Nanobody design against a bacterial acylphosphatase

The target, bacterial acylphosphatase: MATTRAHIVVSGRVQGVFYRYSAVEEATRLGLSGWVKNLRDGRVEAVAEGERDAVERFVEWCRRGPPSAHVEKLDVDWEAPTGEFRGFETRY

The starting nanobody, numbered sequentially rather than by an antibody scheme: EVQLQASGGGLVQPGGSLRLSCAASGITISNYEMSWYRQAPGKQREVVATIYPFGLIKYQDSVEGRFTISRDMAKNTVYLQMNSLKPEDTAVYFCNADSDDYPGENYWGQGTQVTVSS

Predicted starting complex, target first:
């Protein structure tokens, strides 16, 4: 079972719609570690690390987001895992 | 004006219990990521417990099983029940409210001192 890491940037109506909080809930359910934060330009940035299938499911979730969000673009970079994170949390 | 009024700190012996309260005004706590942080002398402020708008709860590993975060929506108050206290829990404890907006609403309460010593 391969461990992987995704660096994700989400564009659209994605701030102020509980995107970060919903992402923490989903990533925690999937057993992932990493973080999610709001960017000054209105985008959301996340890093998710864990079992490959779980990270892929998280990326699929990010494409939709919570019900109030409108995702216009999802940029994903796949990276080598580092093991540096414990749990999944909001960042500022 | 937003205020977070933290209280309930004190001096306790190891193994003792305290309940911290954070009464909020000017915000509705169910819309905010509500957290307790602590800062011991010479250390960085660290998150202890968080409750998210949807009710998900997370704890720092060192306090899980001993501390319980909760909220009372009718009183607009967040609590931290601290059981089985240890000397390493000695710190100033802070309440924090963070919204999902950027530049964000990020509010801090005054600290309340918790001292655990024999």

All structures, and the effects of every sequence change, are computed predictions rather than measurements.

Mutant 1. Problem: The starting nanobody is the first reference. Its CDR2 residue Phe54 rests on target Phe18 and Ser22. What does p.Phe54Tyr do? Solution: The mutant underperforms in silico and is dropped. It has no reliable pose to inspect, but the added hydroxyl may be awkward to accommodate beside the target's aromatic surface.

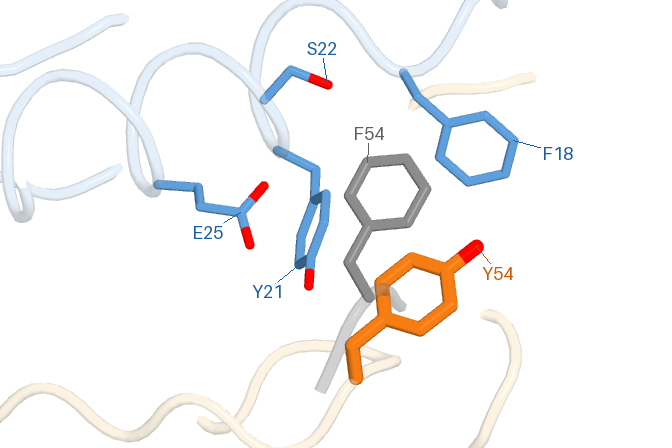
The p.Phe54Tyr site near target Phe18, Tyr21 and Ser22, with the old side chain gray, the new one orange and target residues blue. These views use one predicted model apiece and draw its polar contacts as dashes; the text goes by what most predictions agree on, which may be fewer bonds.

Mutant 2. Problem: Binder Leu56, in CDR2, lies against target Val24 and Glu25, while Pro103 in CDR3 has no lasting contact. How does p.Leu56Arg + p.Pro103Gly fare? Solution: The pair underperforms in silico, so the reference stands. The complex is uncertain, and this mutant alone cannot show which replacement is responsible.

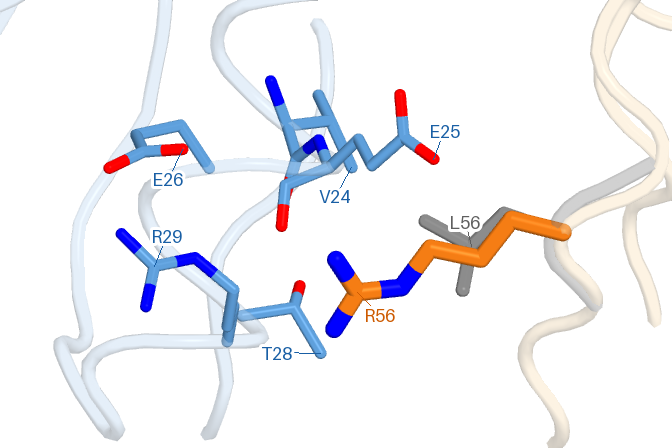
The p.Leu56Arg site with target Val24, Glu25 and Thr28.

Mutant 3. Problem: In CDR2, Tyr52 touches target Tyr21 and Val24, and Pro53 also meets Tyr21. What follows from p.Tyr52His + p.Pro53Asn? Solution: In silico, this mutant underperforms and is set aside, with no dependable pose. A smaller, more polar ring may cover the helix less well, or losing proline may loosen the loop.

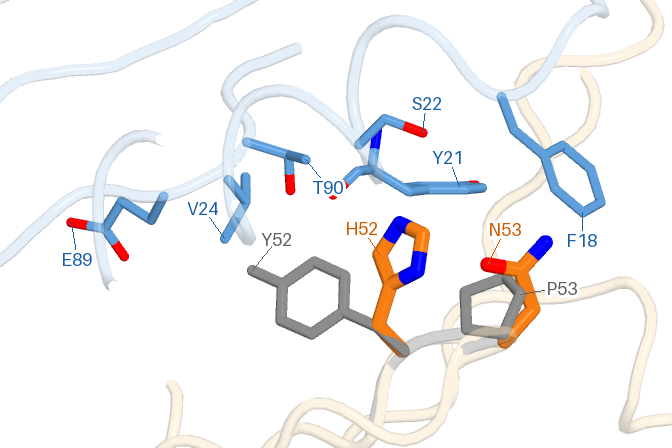
The replacements p.Tyr52His + p.Pro53Asn near target Tyr21 and Val24.

Mutant 4. Problem: In CDR3, Asp101 grazes target Gly16 and Asn38. Tyr102 lies along target Asn38, Leu39 and Arg40, hydrogen bonding to the last. What about p.Asp101Gly + p.Tyr102Leu? Solution: It underperforms in silico and is not kept. No clear pose emerges. Leucine cannot make tyrosine's hydrogen bond and glycine adds flexibility, either of which could contribute.

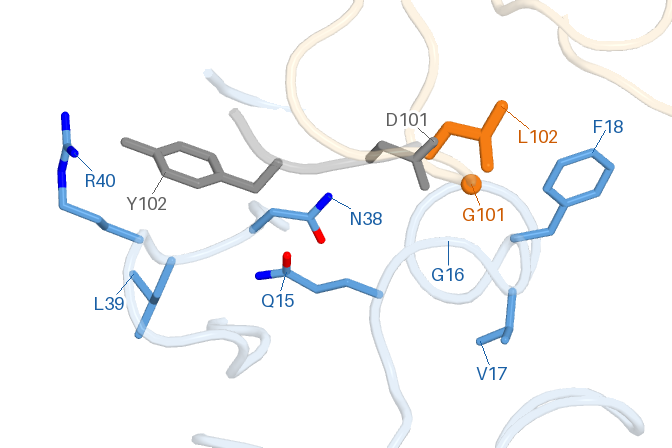
The replacements p.Asp101Gly + p.Tyr102Leu with target Gly16, Asn38, Leu39 and Arg40.

Mutant 5. Problem: Asn31 in CDR1 only brushes target Phe18, and the backbone of Ser99 in CDR3 hydrogen bonds to target Arg20 and Tyr21. What does p.Asn31Asp + p.Ser99Gly bring? Solution: This mutant outperforms the reference in silico and replaces it. Asp31 settles against Phe18, Gly99 keeps both backbone bonds, and binder Asp101 gains a hydrogen bond to the target's Gly16 backbone. The loops may fit more closely, though neither replacement can be credited alone.

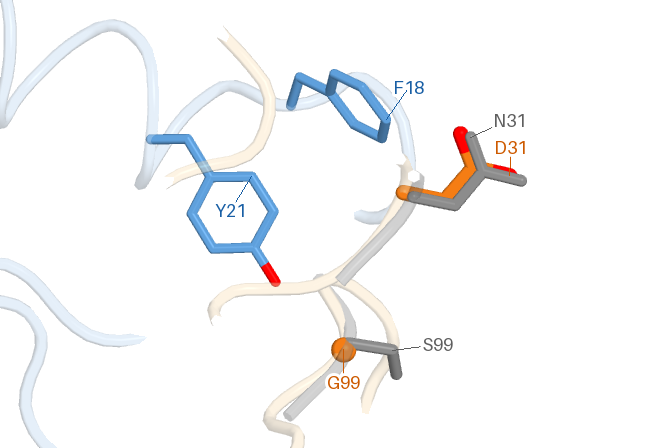
The replacements p.Asn31Asp + p.Ser99Gly beside target Phe18 and Tyr21.

Mutant 6. Problem: Lys58 in CDR2 touches target Thr28 and hydrogen bonds to both it and the target's Phe88 backbone. How does p.Lys58Arg compare? Solution: Although the charge is conserved, it underperforms in silico, and lysine stays. The pose is unresolved; a broad guanidinium group may not fit where a compact amine bridges two partners.

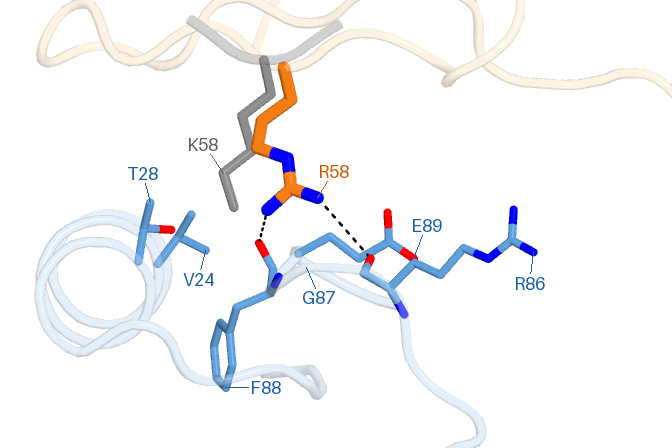
The p.Lys58Arg site with target Thr28 and Phe88.

Mutant 7. Problem: Binder Leu56 still contacts target Val24 and Glu25. What does p.Leu56Arg do by itself? Solution: It outperforms in silico and becomes the reference. Arg56 keeps both contacts, reaches target Thr28 and forms a salt bridge with Glu25, so fuller coverage of this helix may be the benefit. Elsewhere, binder Tyr52 leaves Val24, and binder Glu33 trades target Thr90 for a salt bridge to Arg20 and hydrogen bonds to Tyr21 and Tyr92.

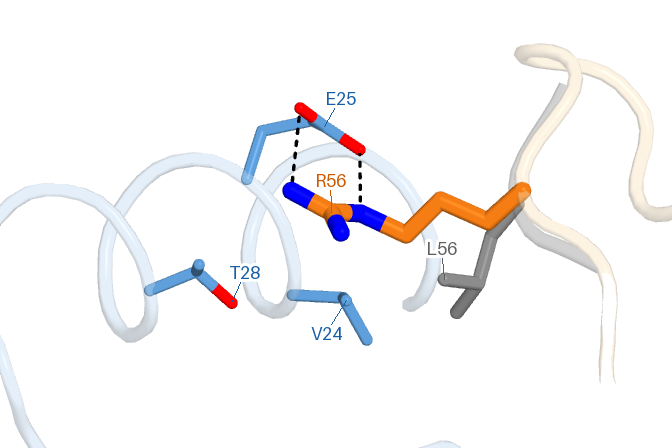
The p.Leu56Arg site beside target Val24, Glu25 and Thr28.

Mutant 8. Problem: Binder Pro53 sits on target Tyr21. Binder Tyr102 now touches target Leu39 and Arg40, with its backbone bonded to Gln15. What is the effect of p.Pro53Gly + p.Tyr102Phe? Solution: The pair underperforms heavily in silico and is discarded. With no trustworthy pose, the cause could be a floppier CDR2, the missing tyrosine hydroxyl, or both.

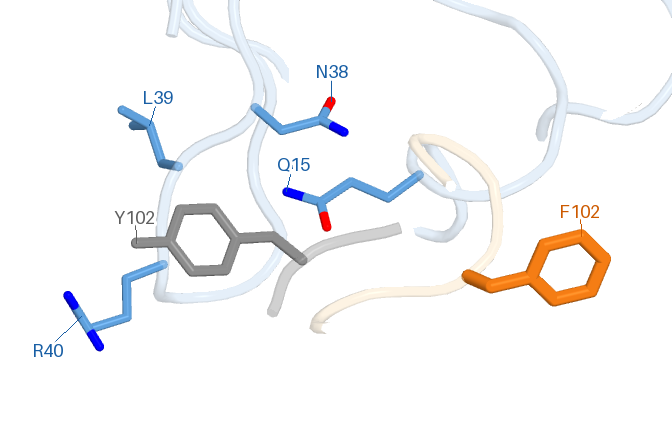
The p.Tyr102Phe site with target Gln15, Leu39 and Arg40.

Mutant 9. Problem: Binder Phe54 now covers target Phe18, Tyr21 and Ser22. What happens with p.Phe54Leu? Solution: The two designs are about level in silico, and the reference is retained. Leu54 touches only Tyr21, while binder Asp101 picks up a hydrogen bond to the target's Gly16 backbone. Together with the tyrosine result, this suggests that nonpolar character matters more here than a ring.

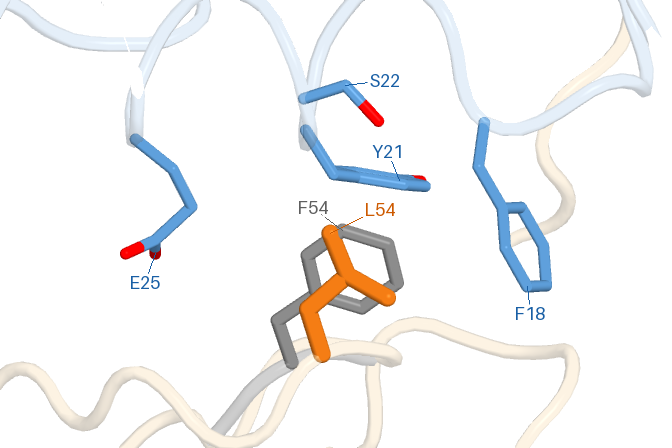
The p.Phe54Leu site near target Phe18, Tyr21 and Ser22.

Mutant 10. Problem: Glu33 in CDR1 forms a salt bridge with target Arg20, and both touches and hydrogen bonds to target Tyr21 and Tyr92. How does p.Glu33Trp fare? Solution: It underperforms by a wide margin in silico and is dropped. The model finds no convincing pose. A bulky indole probably crowds this spot and cannot reproduce its polar contacts.

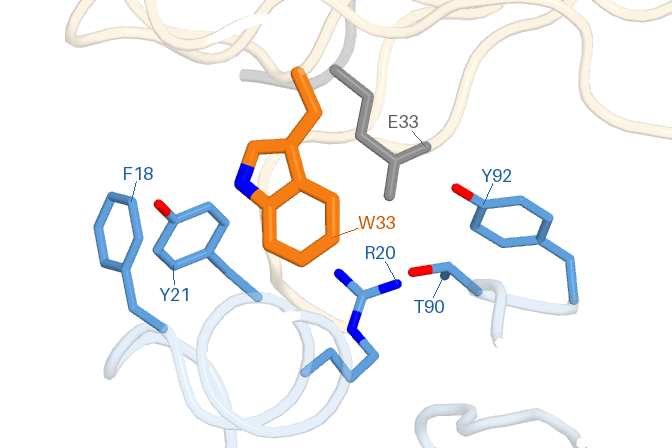
The p.Glu33Trp site among target Arg20, Tyr21 and Tyr92.

Mutant 11. Problem: Binder Asp101 rests against target Gln15. What comes of reversing its charge with p.Asp101Arg? Solution: The mutant outperforms in silico and is carried forward. Arg101 lies against target Gly16 instead, with no new salt bridge, so the contacts do not really explain the gain.

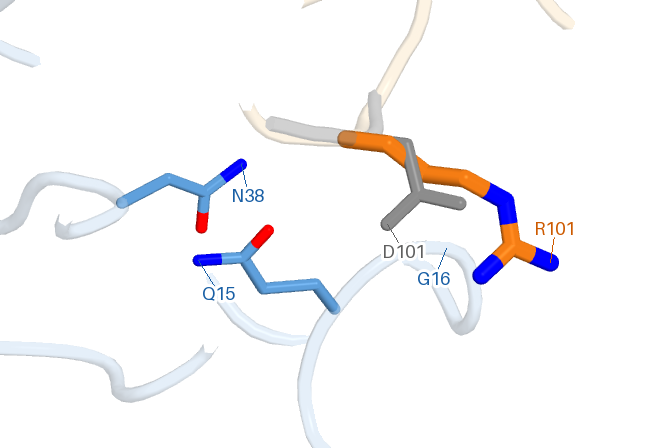
The p.Asp101Arg site with target Gln15, Gly16 and Asn38.

Mutant 12. Problem: Binder Pro103 makes no persistent contact with the target. What does p.Pro103Gly do alone? Solution: In silico it underperforms severely, with no settled pose, and proline stays. Its rigid ring probably holds CDR3 in shape for the neighbors that do touch the target. This replacement may also account for the result of mutant 2.

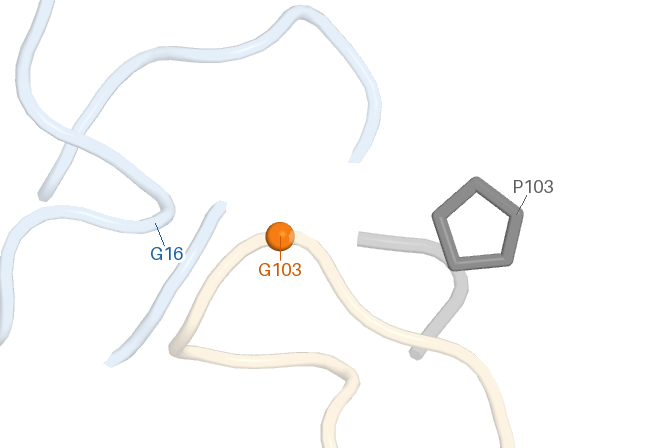
The p.Pro103Gly site and target Gly16.

Mutant 13. Problem: Binder Glu33 still engages target Arg20, Tyr21 and Tyr92, and binder Tyr102 meets target Gln15, Leu39 and Arg40. What about p.Glu33Met + p.Tyr102Phe? Solution: The reference stays, as this mutant underperforms greatly in silico. Its pose is undetermined. Both replacements remove hydrogen-bonding groups, but their effects cannot be separated.

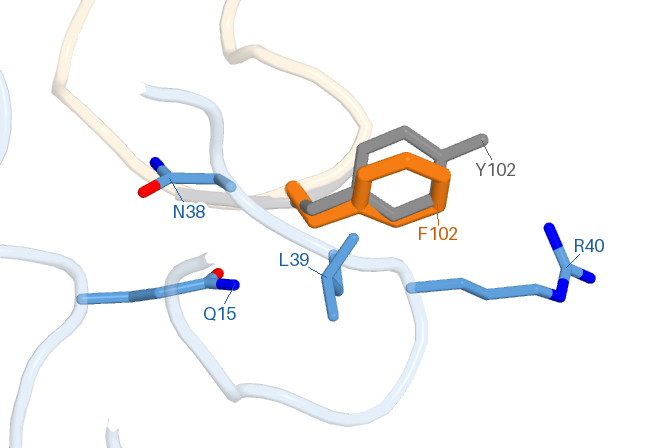
The p.Tyr102Phe site near target Gln15, Leu39 and Arg40.

Mutant 14. Problem: Binder Tyr52 leans on target Tyr21. Asp100 in CDR3 hydrogen bonds to the backbone of target Gly16, Val17 and Phe18, touches Tyr21 and forms a salt bridge with Arg20. What follows from p.Tyr52Phe + p.Asp100Gln? Solution: The pair underperforms sharply in silico and is rejected. No credible pose remains. Neutral glutamine plausibly suits this cradle of backbone amides and arginine less than a carboxylate does, though the lost hydroxyl at 52 may also count.

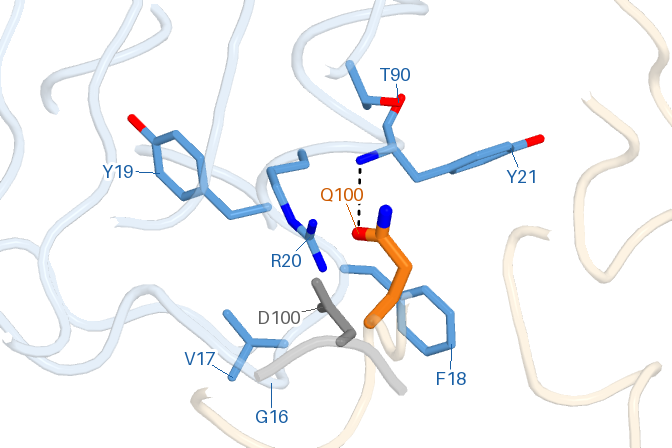
The p.Asp100Gln site with target Gly16, Val17, Phe18 and Arg20.

Mutant 15. Problem: Binder Arg56 contacts target Val24 and Thr28 and pairs with Glu25, while binder Asp100 occupies the cradle beside target Arg20. How does p.Arg56Met + p.Asp100Pro compare? Solution: It underperforms markedly in silico and is abandoned, without a reliable pose. Proline lacks both the carboxylate and the backbone NH, making it the likelier cause, but methionine is not tested alone.

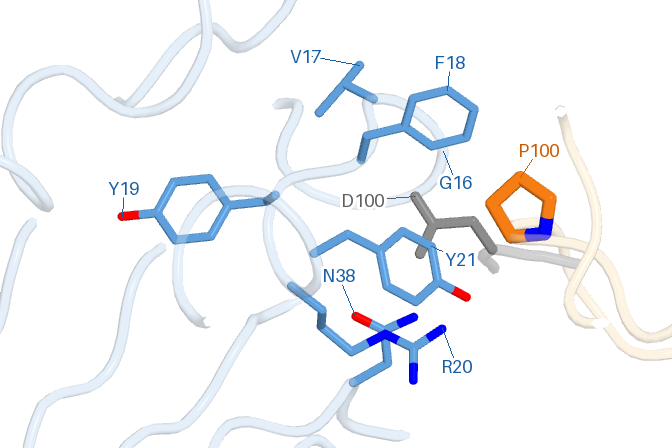
The p.Asp100Pro site near target Gly16, Val17, Phe18 and Arg20.

Mutant 16. Problem: Binder Arg56 keeps its salt bridge to target Glu25 and its contacts with Val24 and Thr28. What does p.Arg56Ile do? Solution: Isoleucine outperforms arginine in silico and enters the reference. It touches all three residues, so the salt bridge appears dispensable; reaching Thr28, which leucine did not, may matter more. Binder Tyr52 regains Val24, and binder Glu33 returns to target Thr90, giving up its Arg20 salt bridge, Tyr21 hydrogen bond and packing against Tyr92.

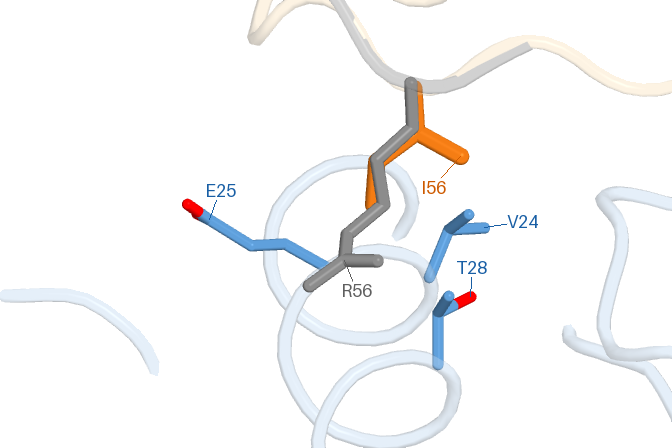
The p.Arg56Ile site with target Val24, Glu25 and Thr28.

Mutant 17. Problem: Binder Glu33 touches target Tyr21 and hydrogen bonds to Thr90. Binder Asp100 bonds to the target's Gly16 to Phe18 backbone and to Arg20. What results from p.Glu33Gln + p.Asp100Glu? Solution: Together they outperform in silico, giving a new reference. Gln33 preserves the contacts of glutamate, while Glu100 preserves those of aspartate and adds a hydrogen bond to target Asn38. The longer acid may fill the cradle better, though the credit belongs to the pair.

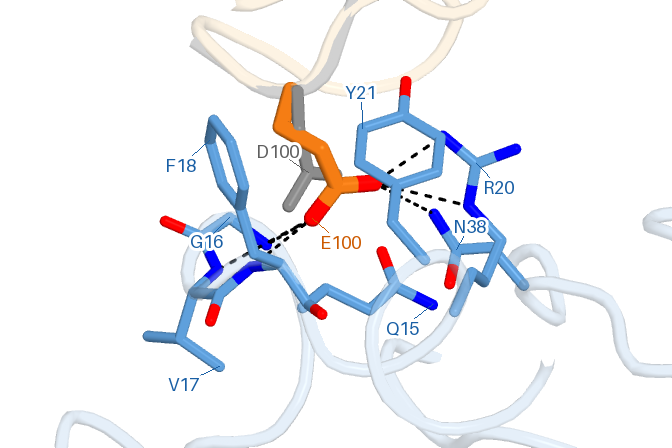
The p.Asp100Glu site with target Gly16, Val17, Phe18, Arg20 and Asn38.

Mutant 18. Problem: Binder Gln33 lies against target Tyr21 and Thr90, hydrogen bonding to the latter. What does the reversal p.Gln33Glu do? Solution: It underperforms drastically in silico, with no secure pose, so Gln33 stays. Glu33 was tolerated alongside Asp100, which suggests that the positions are coupled. With the longer Glu100, another negative charge near target Arg20 may be unfavorable.

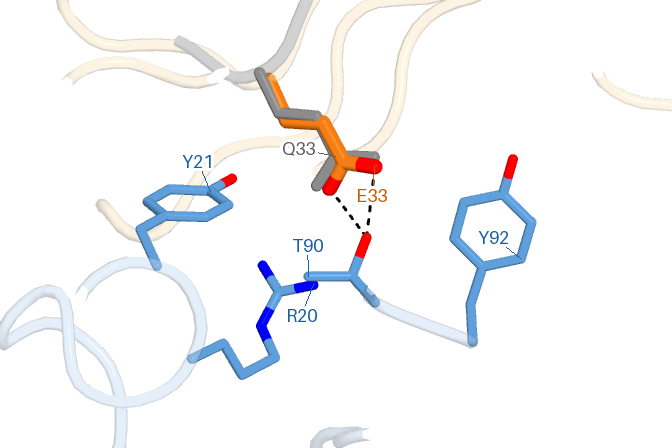
The p.Gln33Glu site with target Arg20, Tyr21, Thr90 and Tyr92.

The best design overall is mutant 17, which far outperforms the start in silico and has a confidently predicted interface. It carries p.Asn31Asp + p.Glu33Gln + p.Leu56Ile + p.Ser99Gly + p.Asp100Glu + p.Asp101Arg.

Its sequence: EVQLQASGGGLVQPGGSLRLSCAASGITISDYQMSWYRQAPGKQREVVATIYPFGIIKYQDSVEGRFTISRDMAKNTVYLQMNSLKPEDTAVYFCNADGERYPGENYWGQGTQVTVSS

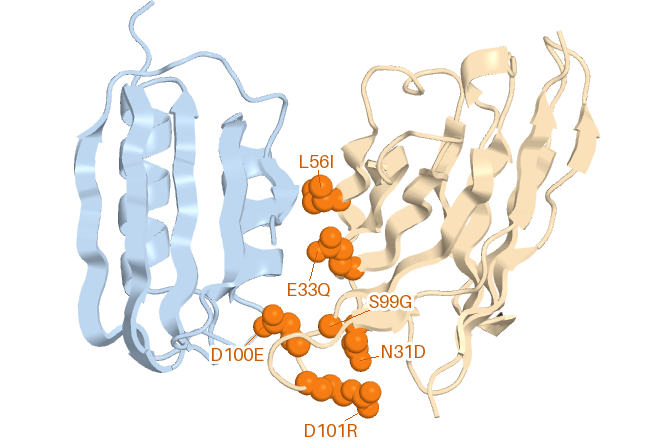
The final complex, with the target pale blue, the binder pale orange and side chains that differ from the start as orange spheres.

Against this target, the predictions favor a carboxylate at binder position 100, set among the target's Gly16 to Phe18 backbone, Arg20 and Asn38. Binder Asp98 supplies a second salt bridge to Arg20. Glutamate at 100 is favored together with neutral Gln33, which hydrogen bonds to target Thr90.

Across target Phe18, Tyr21, Val24, Glu25 and Thr28, the predictions favor largely nonpolar cover from binder Tyr52, Pro53, Phe54 (or leucine) and Ile56. At the edge, binder Lys58 bonds to target Thr28 and the Phe88 backbone, and framework Asp61 pairs with target Arg86. Binder Asp31 with Gly99, and Arg101, are also favored, for less clear reasons.

The replacements to avoid, by these predictions, are tyrosine at 54, arginine at 58, tryptophan at 33, glutamate at 33 alongside Glu100, and glycine in place of Pro103, even though that proline makes no lasting contact. Removing the acid at 100 or replacing Tyr52, Pro53 or Tyr102 also looks risky, although those changes appear only in pairs.